# Editing an antibody Fv against antitoxin HicB

The target is antitoxin HicB from Lachnospiraceae: MKNIMEYKDYLGSVEFSEEDEMFFGRVLGIHSLISYEDDNAKGLISDFHNSVDEYLKWCEGEERKAEKAYNR

The starting Fv, with each chain numbered sequentially, is: VH: EVQLVESGGGLVQPGGSLRLSCAASGFTSKASIWNWVRQAPGKGLEWVGQILSKLYSYTTHYAESVKGRFTISRDDSKNSLYLQMNSLKTEDTAVYYCARESNIGPWIGYWGQGTTVTVSS VL: DIVMTQTPLSLSVTPGQPASISCKSSQSLLDSNGYTYLNWVLQKPGQSPQRLIYEASDRASGVPDRFSGSGSGTDFTLKISRVEAEDVGVYYCMQNLSKLTFGQGTKLEIK

All structures and binding outcomes here are computed predictions, and none has been checked by experiment.

## 1. Heavy G105V

What does heavy G105V, in CDR-H3, do to the starting design?

Predicted binding is unchanged, so the starting design remains the template, the best design so far. Valine keeps glycine's backbone hydrogen bond to target L33, an interaction that needs no side chain, and adds no packing. Elsewhere, heavy A31 loses contact with target S35.

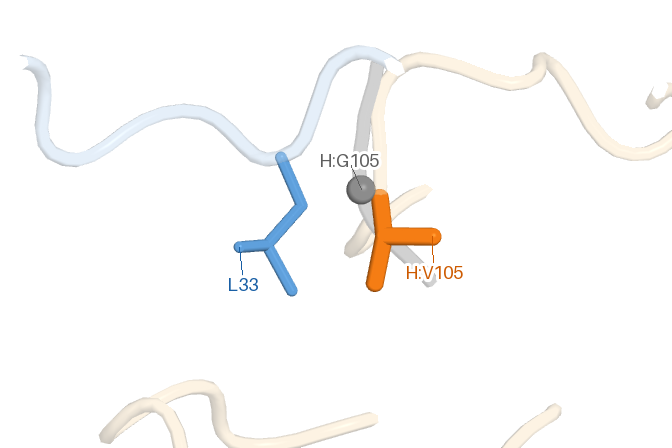
Heavy G105V beside target L33, with the old side chain in gray, the new one in orange and the target in blue. Dashes in these pictures mark polar contacts in a single prediction; a bond that most other predictions lack is treated as absent in the text.

## 2. Heavy F27G and light S61T

How does a mutant fare with heavy F27G in CDR-H1 and light S61T in CDR-L2?

It ranks level with the template and is set aside. Heavy F27 lies against target D53, E54 and K57, whereas glycine only grazes E54. Light T61 still hydrogen-bonds to target E62 but drops serine's bond to target G61. The salt bridge from heavy R100 to target E54 also goes. New packing of heavy I104 and P106 against target S51 and L33, respectively, may offset the losses.

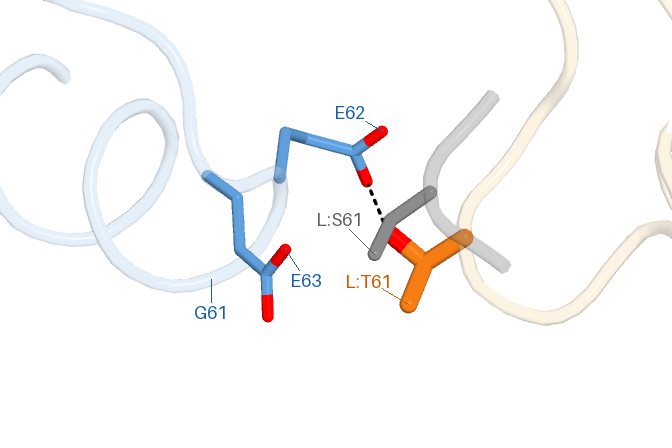
Light S61T with target G61, E62 and E63.

## 3. Light Y54W

What follows from light Y54W, which enlarges a framework ring?

The mutant is predicted to bind about as well, and the template stays. Both rings rest against target W58 and R64, but only tyrosine hydrogen-bonds to R64. Either that bond matters little or the broader ring makes up for it.

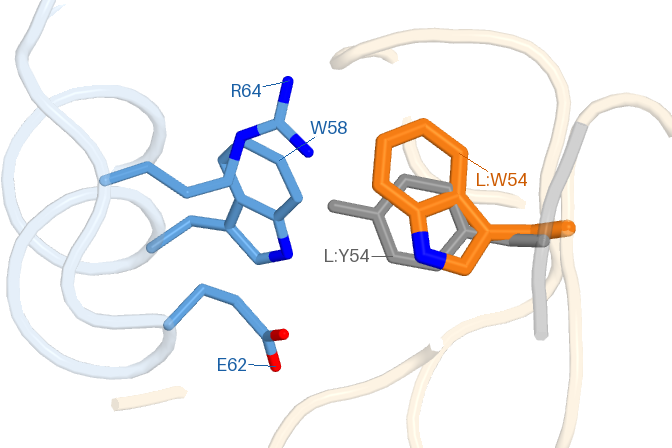
Light Y54W with target W58, E62 and R64.

## 4. Heavy K54P

How does the design respond to heavy K54P in CDR-H2?

Its rank holds steady, and the edit is not kept. Proline preserves lysine's contact with target M22 but gives up the salt bridge to target D39 and, having no backbone NH, the hydrogen bond to target E37. These polar links appear dispensable, though a stiffer loop might be compensating.

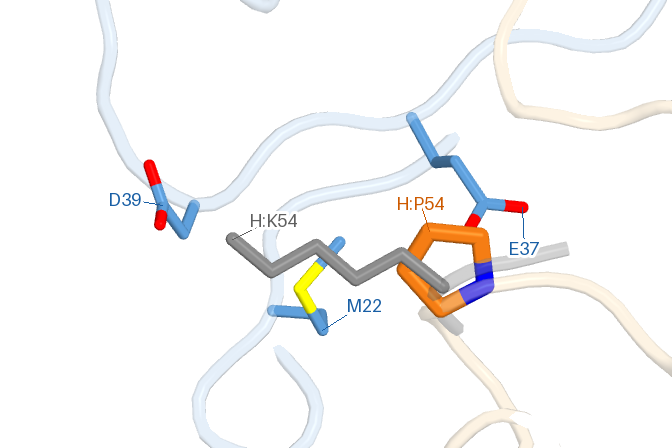
Heavy K54P with target M22, E37 and D39.

## 5. Heavy I104Y and light D58Q

What happens when heavy I104Y in CDR-H3 joins light D58Q in CDR-L2?

Predicted binding stays about the same, and neither edit is adopted. Tyrosine covers the same helical patch as isoleucine, target E54, Y55 and W58, suggesting that either bulky side chain suits it. Light D58 only brushes target R64, and glutamine makes no lasting contact.

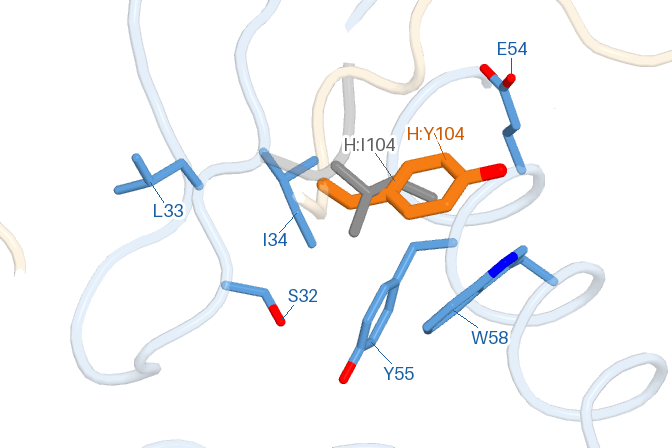
Heavy I104Y with target residues including I34, E54, Y55 and W58.

## 6. Light Y35F

What is the effect of light Y35F, which removes a hydroxyl from CDR-L1?

Predicted binding is improved, and this mutant becomes the template. Tyrosine lies along the target loop of H31, S32 and L33, hydrogen-bonding to the backbone of H31 and L33. Phenylalanine retains only the packing against L33, so the contacts alone do not explain the gain. Possibly the hydroxyl costs more to strip of water than its bonds repay, and a plain ring better suits the nonpolar leucine.

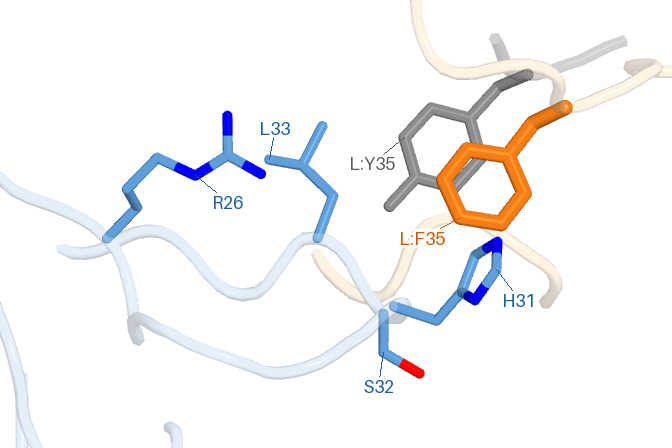
Light Y35F with target R26, H31, S32 and L33.

## 7. Heavy T28I and W107F

Where does a mutant rank with heavy T28I in CDR-H1 and heavy W107F in CDR-H3?

It ranks alongside the template, which is retained. Threonine skims target D47, N50 and E54, and tryptophan leans on target W58, while neither replacement holds a contact. Heavy S29 also loses hydrogen bonds to target S35 and S51, as heavy I104 gains packing against target E54. The large ring at heavy 107 therefore seems inessential.

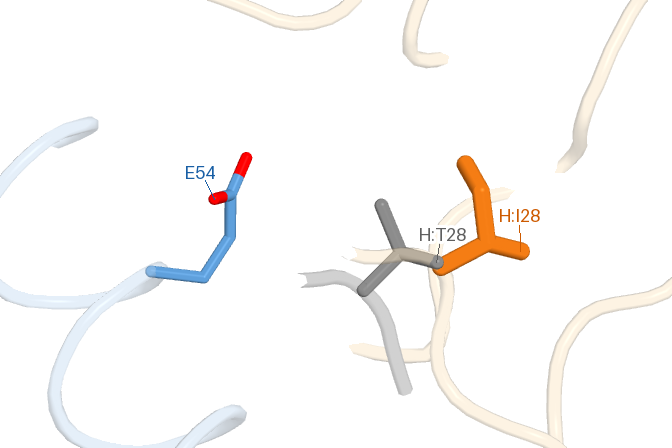
Heavy T28I with target E54.

## 8. Heavy S29R and K54R

What comes of two arginines, heavy S29R in CDR-H1 and heavy K54R in CDR-H2?

The mutant is predicted to bind far worse and is discarded. In the template, heavy S29 hydrogen-bonds to target D47, S51 and the backbone of S35, while heavy K54 engages target M22, E37 and D39. The mutant cannot be placed reliably, so its contacts are unknown. Arginine may be too large for serine's place between a target strand and helix, but the edits are not tested separately.

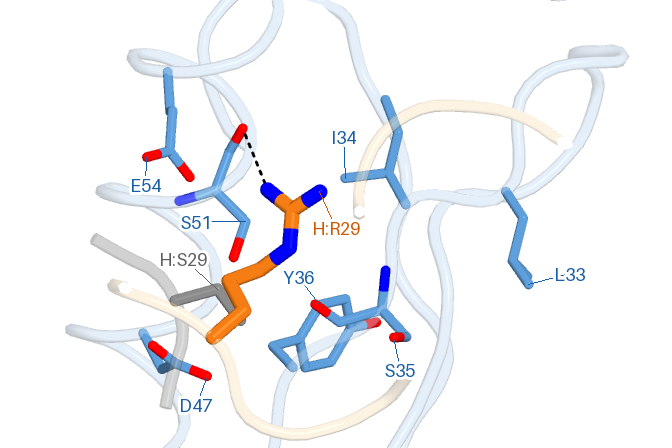
Heavy S29R with target residues including S35, D47 and S51.

## 9. Heavy L55T

How does heavy L55T, in CDR-H2, compare with the template?

It ranks far lower, so leucine stays. That leucine nestles against target D20, M22 and F24, and its backbone hydrogen-bonds to target E37. With threonine, no dependable binding arrangement emerges. The shorter, more polar side chain probably cannot cover the hydrophobic patch formed by M22 and F24 on the target's strands.

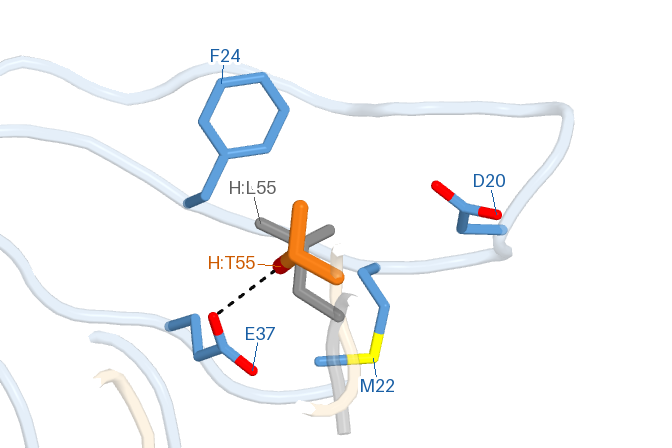
Heavy L55T with target D20, M22, F24 and E37.

## 10. Heavy A31R and P106D

What results from adding charges through heavy A31R in CDR-H1 and heavy P106D in CDR-H3?

Predicted binding is greatly reduced, and both edits are dropped. Heavy A31 fits against target S35, Y36 and E37, while heavy P106 has no persistent contact in the template. The mutant's position on the target is uncertain. Arginine could crowd the strand, or losing proline could reshape CDR-H3, and this pairing cannot distinguish the two.

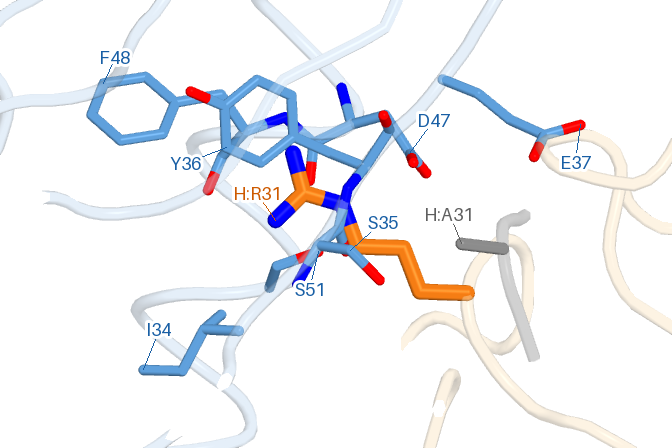
Heavy A31R, overlaid on the template's pose, with target residues including S35, Y36, E37 and D47.

## 11. Heavy K54R and light N33W

What if heavy K54R is paired with light N33W in CDR-L1?

This mutant ranks lower and is not carried forward. Arginine keeps lysine's links to target M22, E37 and D39 and adds packing against D39. Light 33 trades a glancing contact with target L33 for one with target R26. These contacts do not explain the decline. Because heavy K54R still allows a defined complex here, heavy S29R becomes the likelier cause of the larger fall in mutant 8.

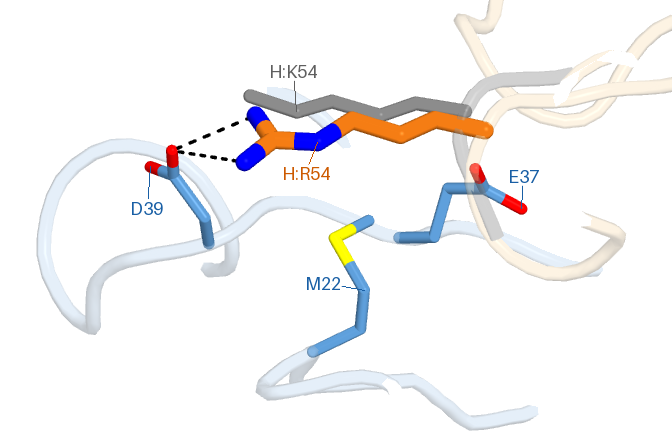
Heavy K54R with target M22, E37 and D39.

## 12. Heavy L55D

How does heavy L55D, an acidic edit in CDR-H2, turn out?

It is predicted to bind far worse, leaving the template in place. Leucine's fit against target D20, M22 and F24 gives way to a complex too uncertain to interpret. As with threonine, lost hydrophobic coverage is the likely cause. Repulsion from target D20 and E37 may add to it.

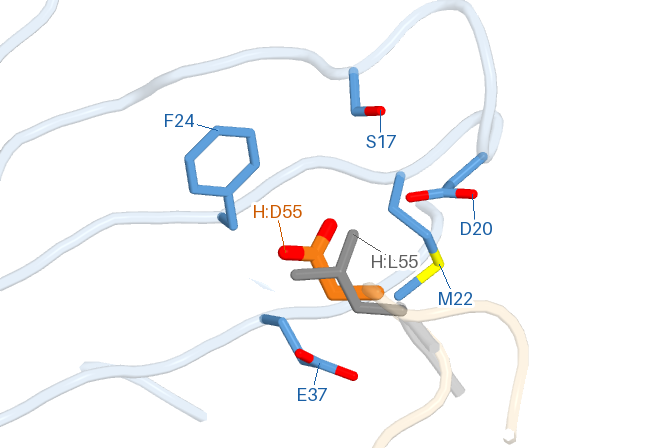
Heavy L55D with target S17, D20, M22, F24 and E37.

## 13. Heavy G105K and W107Q

What do heavy G105K and heavy W107Q do together in CDR-H3?

Predicted binding is greatly improved, and the mutant becomes the template. Heavy G105 has only a faint contact with target L33 in the previous template, whereas lysine lies against it and restores the backbone hydrogen bond. Glutamine keeps tryptophan's contact with target W58 and adds a hydrogen bond to target E54. Nearby, heavy I104 gains packing against E54 and heavy P106 against W58, although heavy S29 loses its bonds to target S35 and S51.

The loop seems to settle more closely, with lysine's long hydrocarbon stem suiting leucine and glutamine's amide suiting glutamate. Neither edit is tested alone, so the credit belongs to the pair.

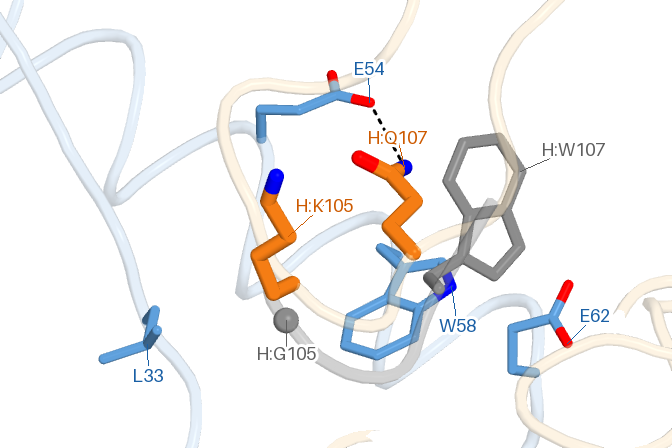
Heavy G105K and W107Q with target L33, E54, W58 and E62.

## 14. Heavy F27Y, T28I and L52Q

How does the ranking respond to heavy F27Y and T28I in CDR-H1, plus heavy L52Q in CDR-H2?

The mutant ranks higher and takes over as the template. Heavy F27 rests on target N50, S51 and E54, while tyrosine sits against D47 and N50 of the same helix and hydrogen-bonds to D47. Heavy 28 and 52 make no sustained target contact before or after. A hydroxyl meeting a carboxylate is a plausible source of the gain, but indirect effects from the other edits cannot be excluded.

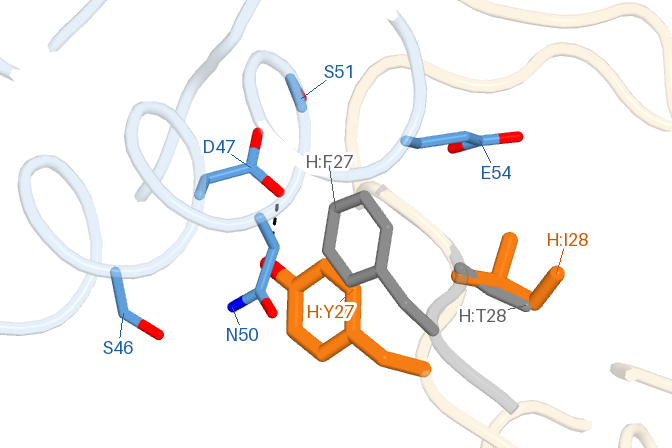
Heavy F27Y and T28I with target S46, D47, N50, S51 and E54.

## 15. Heavy L55W

What does a larger hydrophobic side chain, heavy L55W, do in CDR-H2?

Predicted binding is sharply reduced, and the edit is rejected. The template's leucine touches target M22 and F24 and bonds through its backbone to target E37, but the tryptophan mutant finds no convincing placement. Since threonine and aspartate also rank far lower, this site probably requires a particular size and shape as well as nonpolar character.

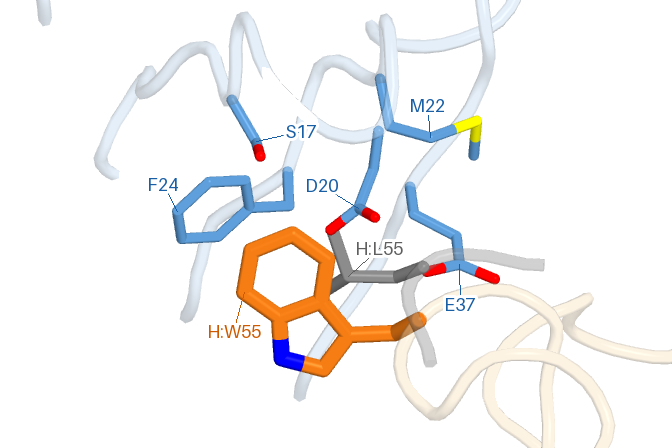
Heavy L55W with target S17, D20, M22, F24 and E37.

## The resulting design

Mutant 14 is the best overall and is predicted to bind far better than the start, with a confidently modelled interface. It carries light Y35F and heavy F27Y, T28I, L52Q, G105K and W107Q.

Its sequence is: VH: EVQLVESGGGLVQPGGSLRLSCAASGYISKASIWNWVRQAPGKGLEWVGQIQSKLYSYTTHYAESVKGRFTISRDDSKNSLYLQMNSLKTEDTAVYYCARESNIKPQIGYWGQGTTVTVSS VL: DIVMTQTPLSLSVTPGQPASISCKSSQSLLDSNGFTYLNWVLQKPGQSPQRLIYEASDRASGVPDRFSGSGSGTDFTLKISRVEAEDVGVYYCMQNLSKLTFGQGTKLEIK

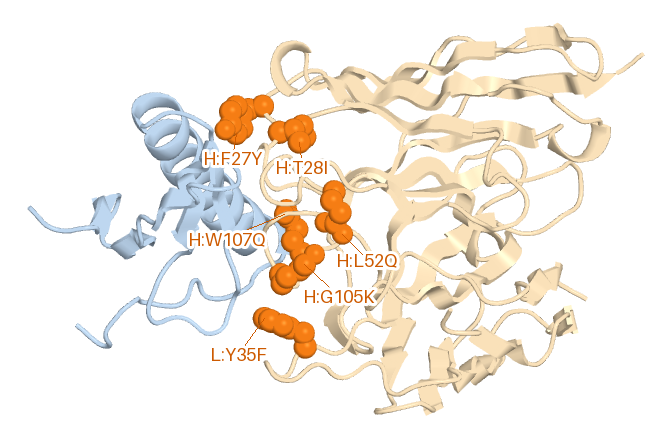
The whole final complex, with the target in pale blue, the binder in pale orange and side chains that differ from the start as orange spheres.

## What HicB wants from a binder

Along the target's strands, the predictions most clearly favor a medium-sized nonpolar side chain, leucine, at heavy 55 against target M22 and F24. Around it, heavy S53 hydrogen-bonds to target E37, and heavy K30 and K54 pair with target D38 and D39, although the latter salt bridge appears optional. Small residues at heavy 29 and 31 look safest.

At the target's L33 loop, the predictions favor phenylalanine over tyrosine at light 35. They also favor heavy K105 together with Q107, a long side chain against target L33 and an amide donor for target E54. Along the helix, heavy 104 accepts isoleucine or tyrosine, and light 54 accepts tyrosine or tryptophan against target W58. Heavy Y27 offers a hydroxyl to target D47, though its benefit is seen only alongside other edits.

The predictions argue against polar, acidic or oversized residues at heavy 55, and against combining heavy K54R with light N33W. Arginine at heavy 29 or 31 and aspartate at heavy 106 are also best avoided, with the caution that each is judged only as part of a pair.